A binder at this site on the fructose-specific PTS IIA component from Mollicutes faces a mixed surface, where nonpolar side chains lie among charged groups, histidines and exposed backbone. Covering nonpolar surface tends to help, but burying a polar group without a partner carries a cost.

Target sequence: MQKELFNLNHIYFDVDCKTQKEAFTFIANAFVENGVSDNLKKCFKGLVKREKEGTTGFNDGIAIPHARIKEISRPGLFVFLFKDGIEWKSIDDSKVKLAIALAIPETNSGSEHIKILSSVARKLVDQEFCKNLLSAKSKEAVYKLISEIEIK

Starting 69-residue minibinder: SRLERELADLIRRSAGILEVVYAFVRSLVRELGAKGEAEAVREVVEEYLKIVREFAEILRAAAEAVARQ

Computed backbone of the complex, before any changes:
Amino acid sequence: MQKELFNLNHIYFDVDCKTQKEAFTFIANAFVENGVSDNLKKCFKGLVKREKEGTTGFNDGIAIPHARIKEISRPGLFVFLFKDGIEWKSIDDSKVKLAIALAIPETNSGSEHIKILSSVARKLVDQEFCKNLLSAKSKEAVYKLISEIEIK
Amino acid sequence: SRLERELADLIRRSAGILEVVYAFVRSLVRELGAKGEAEAVREVVEEYLKIVREFAEILRAAAEAVARQ
């Protein structure tokens, strides 16, 4: 996985958010902090807009929030481990403990960035991968696990 | 059995993941279609079909393992 897409600075532990709105604000700040956007408000609104189309909380305390907006200049994959479970209206009704967040640029092809989402989704079918990711205790453990994802 | 429980979990997880991916794909297709980006729409649909096909193969393999126990 390319370091511009995912690196140790994209991994956040013990994130103290109580609500999904707070989580989206934190994620949007991470996008700006790491240079995938310079527009906090548009990143936040993009995450909210996507969530209105259907929950990104999939199963087992994991969500894949994402935003596709013009104000994102390059793709980014980020991982957030929350201190407490957050209500997300997940498909299995679990509270979210971990978010894999995607910053997605708008392009004419569209297909080059759907591969990132689909590759993450494909890996999340693997229950042992999800269990190991949720129990990871260091940024290096998270980095090694996410690096198993093959973007194709 | 353990294999049967694993298959049931796989069906549930794959359905949940596909719902998340579907919402993204639907929104993208609508946007690109409104802009007249026909080739981009085709490419997005082909990527979606690729993941549906991959999940079908995973489920088929799990179902075969259950049948052989």
């Amino acid at each position: 996985m390319q370091k511009e897409l995912f690196n140790l600075n994209h991994i956040y532990f013990d994130v103290d958010c109580k609500t999904q709105k707070e989580a989206f604000t934190f994620i949007a700040n991470a996008f700006v902090e790491n240079g995938v956007s310079d527009n906090l408000k548009k990143c936040f609104k993009g995450l909210v807009k996507r969530e209105k189309e259907g929950t990104t909380g999939f199963n087992d305390g994991i969500a894949i929030p994402h935003a596709r907006i013009k104000e994102i200049s390059r793709p980014g994959l980020f991982v957030f481990l929350f201190k407490d479970g957050i209500e997300w209206k997940s498909i299995d009704d679990s509270k979210v403990k971990l978010a894999i967040a995607l910053a997605i640029p708008e392009t004419n092809s569209g297909s080059e960035h759907i591969k990132i989402l689909s590759s993450v989704a494909r890996k999340l079918v693997d229950q042992e991968f999800c269990k190991n990711l949720l129990s990871a205790k260091s940024k290096e453990a998270v980095y090694k696990l996410i690096s198993e994802i093959e973007i194709k | 059995s353990r294999l049967e429980r694993e298959l049931a979990d796989l069906i549930r997880r794959s359905a949940g993941i596909l719902e998340v991916v579907y919402a993204f794909v639907r929104s993208l297709v609508r946007e690109l279609g409104a802009k007249g980006e026909a080739e981009a729409v085709r490419e997005v649909v082909e990527e979606y079909l690729k993941i549906v096909r991959e999940f079908a193969e995973i489920l088929r393999a799990a179902a075969e393992a259950v049948a052989r126990q």

All structures and outcomes here are computed predictions, plausible but untested by experiment. Each step modifies the current lead, initially the starting design.

Q: Should Ile17 to Leu go into affinity maturation?

A: Yes; it is predicted to boost binding and is carried forward. Both side chains reach from binder helix 1 to target Phe58, Ala121, Leu124 and Val125. Leucine branches farther from the backbone and may fit this nonpolar patch better. Binder Val21 also gains contact with target Leu117.

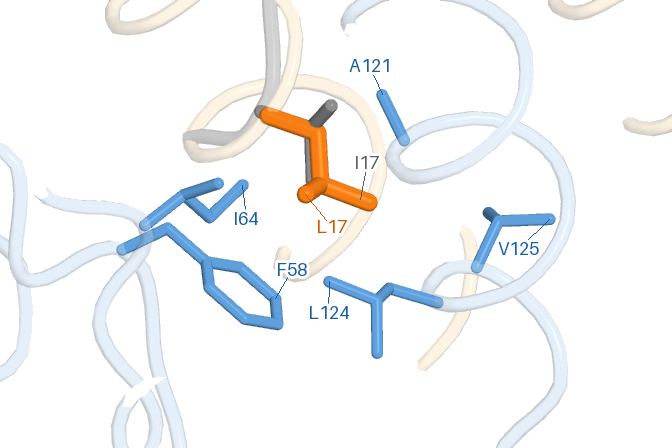
Ile17 to Leu beside target Phe58, Ala121, Leu124 and Val125, with the old side chain gray, the new one orange and target residues blue. Dashes in these pictures mark polar contacts in a single prediction; the text follows the consensus of the predictions, so the two can differ.

Q: How do Glu19 to Ile and Glu47 to Gln affect recognition of the target?

A: Predicted recognition is essentially the same, so the lead stands. Position 19 still touches target Ile91, and position 47, in helix 2, still lies against target Ile114 and Lys115. Neither negative charge appears essential.

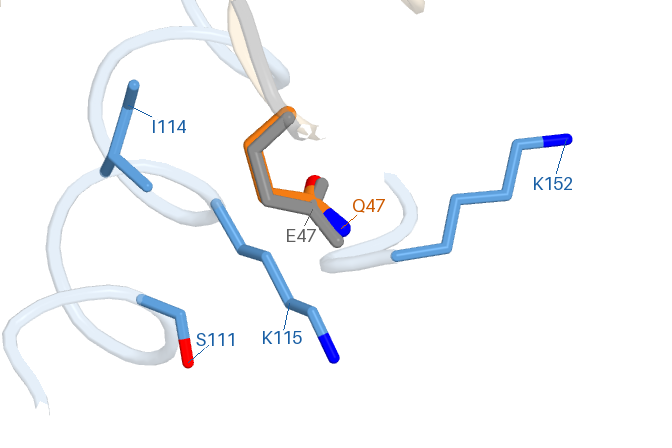
Glu47 to Gln near target Ile114 and Lys115.

Q: Is the variant with Leu10 to Ile and Leu28 to Trp a stronger or weaker binder than the current lead?

A: Weaker, the model predicts. Position 10 only grazes target Val125 either way. Trp28 adds target Ile114 to leucine's contacts with Arg68 and Gly110, but binder Val21 loses target Leu117. The bulky ring may disturb how helix 1 sits.

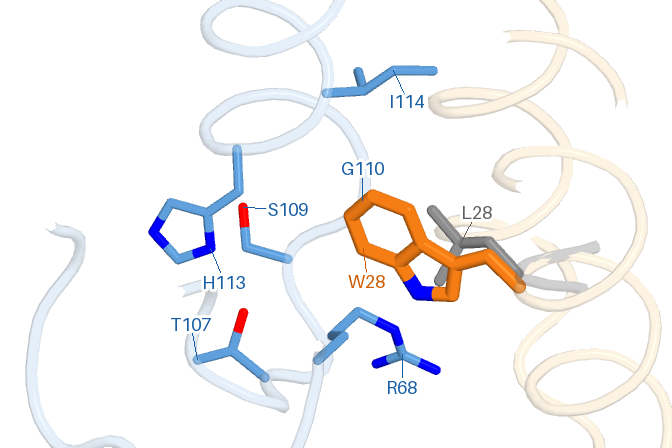
Leu28 to Trp near target Arg68, Gly110 and Ile114.

Q: Consider Arg12 to Lys with Ala40 to Tyr. Do they raise, lower or preserve binding?

A: They are expected to preserve it, and neither is kept. Lys12 gives up arginine's salt bridges to target Asp60 and Asp92, while Tyr40 reaches target Asn108 as well as Ser109. Either those bridges matter little or the changes offset each other.

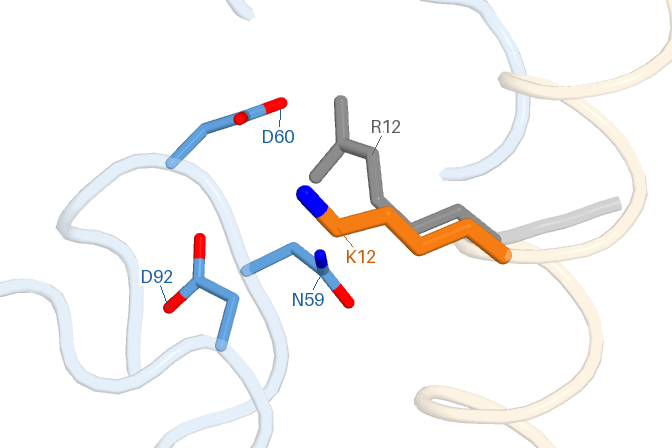
Arg12 to Lys near target Asn59, Asp60 and Asp92.

Q: Do Arg13 to Gly and Glu47 to Trp strengthen binding?

A: No, predicted binding gets far weaker. Glycine forfeits arginine's salt bridge to target Asp60, hydrogen bonds to the backbone of Leu124 and Val125, and contact with Gln127. It may also loosen helix 1. Trp47 retains target Ile114 and Lys115 and adds Lys152, making the missing arginine the likelier, though unproven, cause.

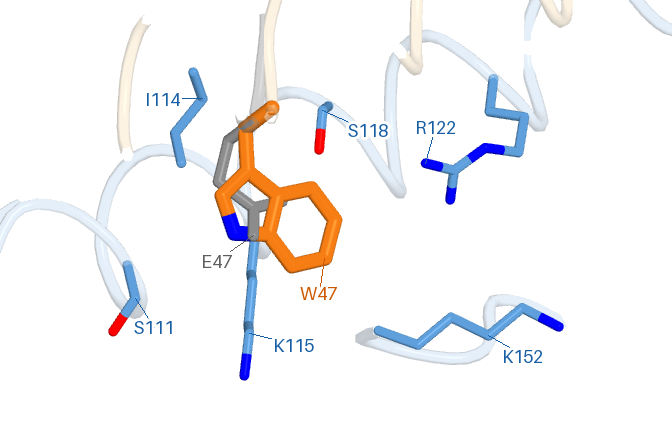
Glu47 to Trp near target Ile114, Lys115 and Lys152.

Q: In which direction do Val20 to Tyr and Glu31 to Gln shift affinity?

A: Downward; modelled affinity drops. Val20 rests against target Thr56 and Phe58, its backbone hydrogen-bonded to Arg50. Tyrosine instead meets target Leu117 and hydrogen-bonds to His66 and the Ile64 backbone, perhaps being too large for valine's niche. Gln31 trades a salt bridge with target Arg68 for a hydrogen bond, which could also contribute.

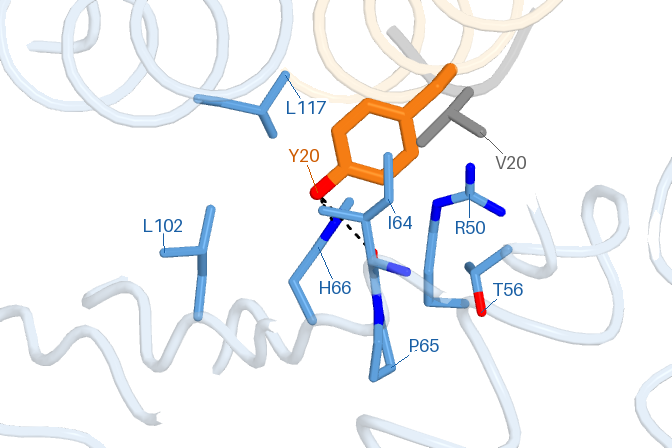
Val20 to Tyr near target Ile64, His66 and Leu117.

Q: Should Asp9 to Asn and Arg12 to Tyr go into affinity maturation?

A: Optional; predicted binding seems unaffected, and the lead stays. Asn9 removes a negative charge near target Asp60 and hydrogen-bonds to Gln127. Tyr12 replaces arginine's salt bridges with packing against target Asn59 and Asp92 and a hydrogen bond to the Ile91 backbone. Gains and losses may balance.

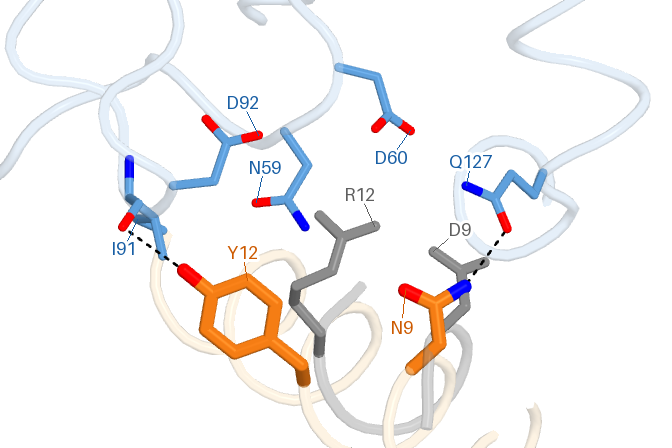
Arg12 to Tyr and Asp9 to Asn near target Asp60, Asp92 and Gln127.

Q: What do Ala23 to Asp and Phe24 to Tyr do to recognition?

A: It looks much the same in the model, so neither is retained. Position 23 remains peripheral, and Tyr24 keeps phenylalanine's contacts with target His66, Arg68, Ile104, Ile114 and Leu117, gaining no hydrogen bond. Binder Val21, Val25 and Ile51 lose some packing without evident cost.

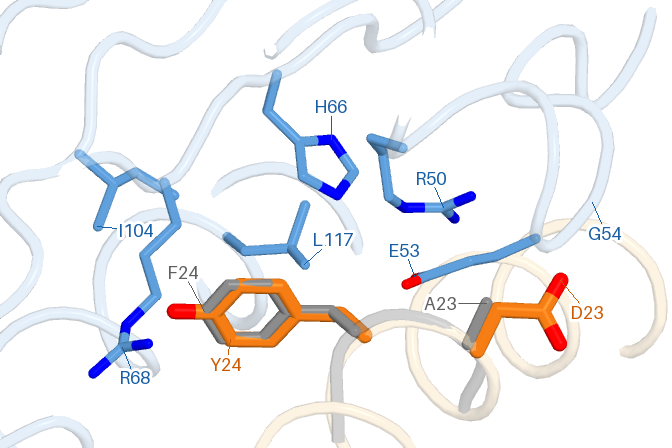
Phe24 to Tyr and Ala23 to Asp near target Arg50, Glu53 and His66.

Q: Is the variant with Arg12 to Ala and Val20 to Ile stronger or weaker than the current lead?

A: Stronger by prediction, and both substitutions carry forward. Ala12 abandons the salt bridges to target Asp60 and Asp92. Ile20 keeps valine's contacts and adds target Ile64 and Ile91. Its extra carbon plausibly fills the niche better, although this step does not separate the two effects.

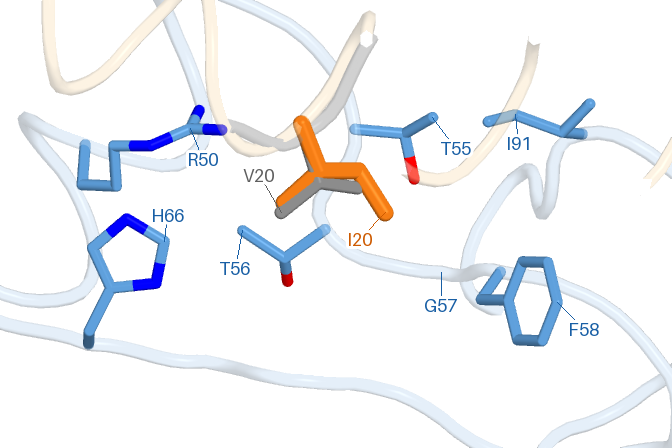
Val20 to Ile near target Thr56, Phe58 and Ile91.

Q: Consider Ile20 to Lys with Glu43 to Ile. Is binding raised, lowered or preserved?

A: Computed binding is lowered sharply. Lys20 hydrogen-bonds to the backbone of target Thr55 but loses Phe58, Ile91 and the bond to Arg50. Position 43 hardly reaches the target either way, so a charge in the largely nonpolar niche is the likelier problem.

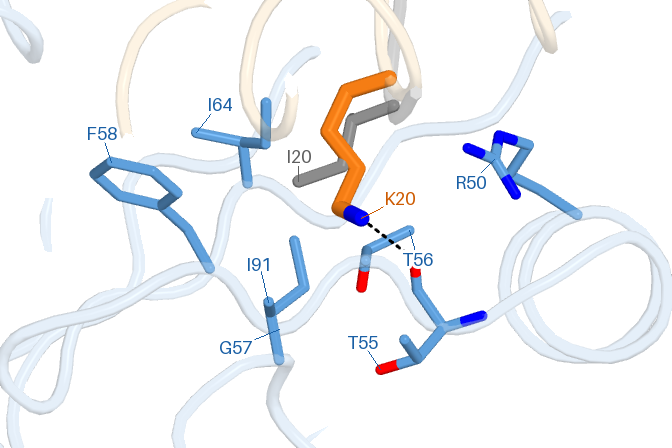
Ile20 to Lys near target Thr55, Phe58 and Ile64.

Q: Does Lys35 to Glu strengthen binding?

A: No, predicted binding stays about the same, and the lead is unchanged. Neither side chain makes lasting contact with the target, which probably explains why reversing this charge in helix 1 is tolerated.

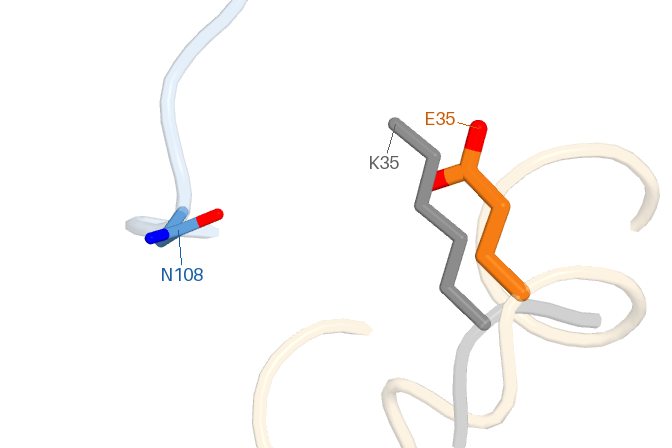
Lys35 to Glu, shown with target Asn108.

Q: Which way does Glu43 to Asn shift affinity?

A: Neither way; expected affinity is about level, so glutamate stays. Glu43 only skims target Ser109 and Ser111, and asparagine skims just Ser111, leaving little to gain or lose.

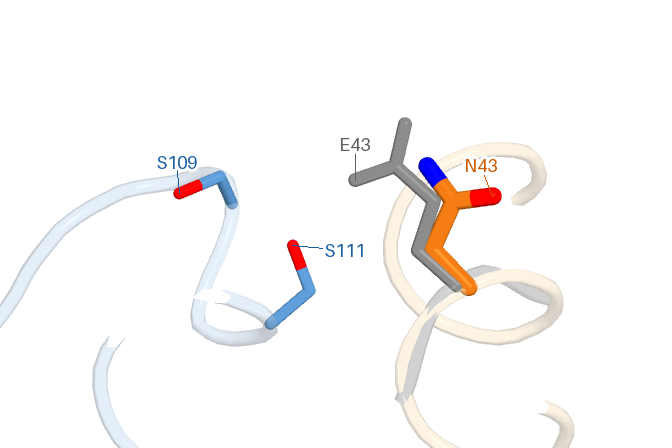
Glu43 to Asn near target Ser109 and Ser111.

Q: Should Ile20 to His and Lys50 to Ile go into affinity maturation?

A: No; they are predicted to undermine binding severely. His20 hydrogen-bonds to the backbone of target Thr56 and Gly57 but loses Ile64 and the bond to Arg50. Binder position 50 gives up only a glancing contact with target Lys152. A polar ring seems a poor replacement for isoleucine's packing.

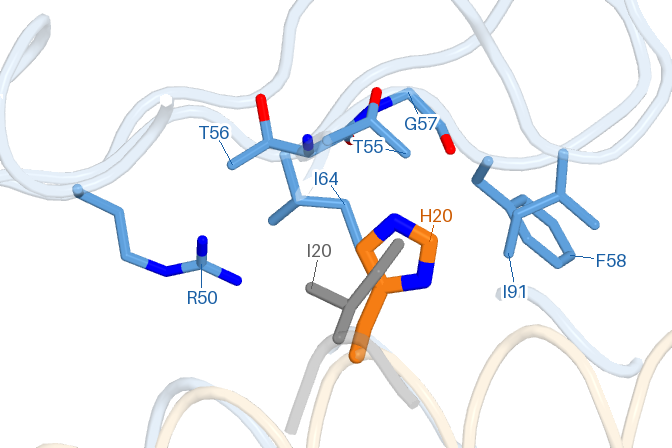
Ile20 to His near target Thr56, Gly57 and Ile64.

Q: How do Ala12 to Arg and Phe24 to Tyr affect recognition?

A: Modelled recognition is essentially unchanged, and neither is adopted. The restored Arg12 merely brushes target Asn59, without its former salt bridges. Tyr24 again has the same target neighbours as phenylalanine.

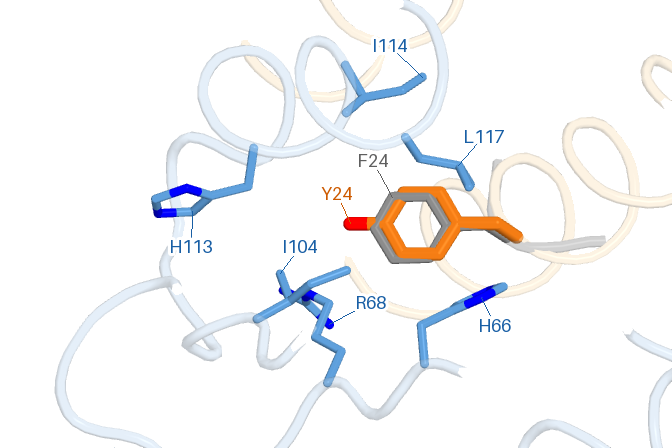
Phe24 to Tyr near target His66, Arg68 and Leu117.

Q: Is the variant with Phe24 to Asp and Ile51 to Leu stronger or weaker than the current lead?

A: It is predicted to be stronger and becomes the lead. Asp24 gives up target Arg68, Ile104 and Ile114 but forms a salt bridge with Arg50 and hydrogen bonds with His66 and His113. Binder Val21 and Leu28 now reach target Ile114, while position 51 still touches target Ser118. The carboxylate plausibly satisfies polar groups that phenylalanine cannot, though Leu51 may contribute.

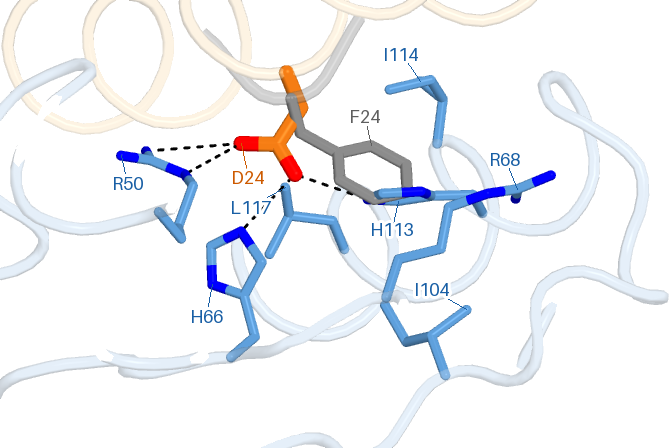
Phe24 to Asp near target Arg50, His66 and His113.

Q: Consider Asp24 to Glu with Glu43 to Ala. Do they raise, lower or preserve binding?

A: They preserve predicted binding, so the lead stands. The longer Glu24 keeps the salt bridge to target Arg50 and the hydrogen bonds to His66 and His113, suggesting that either acid serves. Position 43 still only grazes target Ser111.

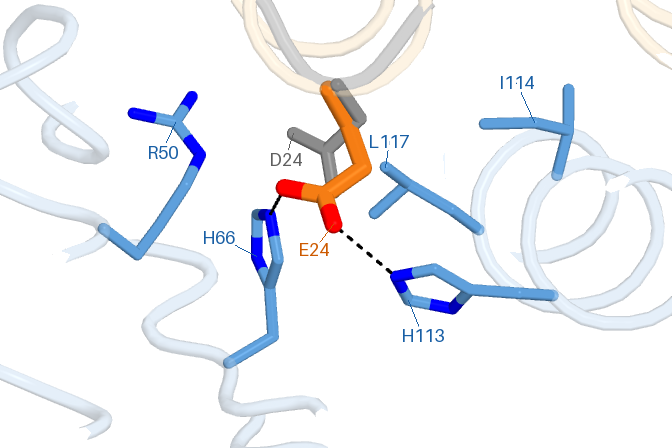
Asp24 to Glu near target Arg50, His66 and His113.

The best design overall, predicted to be far better than the start, combines Arg12 to Ala, Ile17 to Leu, Val20 to Ile, Phe24 to Asp and Ile51 to Leu.

Final sequence: SRLERELADLIARSAGLLEIVYADVRSLVRELGAKGEAEAVREVVEEYLKLVREFAEILRAAAEAVARQ

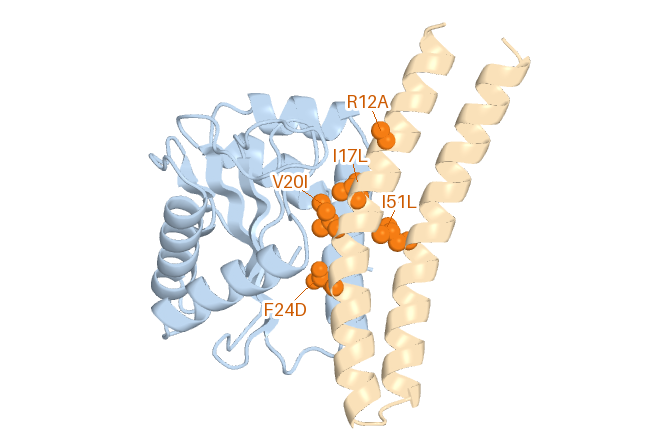
The final complex, with the target pale blue, the binder pale orange and side chains that differ from the start as orange spheres.

The predictions favor an interface carried mainly by binder helix 1. Leu17 covers the nonpolar patch around target Phe58 and Leu124, and a compact aliphatic residue such as Ile20 fills the niche beside target Thr56, Ile64 and Ile91. Polar anchors flank them: Arg13 engages target Asp60 and nearby backbone, and Asp or Glu at position 24 meets target Arg50, His66 and His113. Helix 2 adds Leu51 against target Ser118, Glu54 paired with target Arg122, and Phe55 against target Ala121 and Val125.

Binder positions 12, 35 and 43 appear tolerant. The choices to avoid, each inferred from paired substitutions, are glycine at 13, tryptophan at 28, and tyrosine or especially lysine or histidine at 20, even when they offer new hydrogen bonds.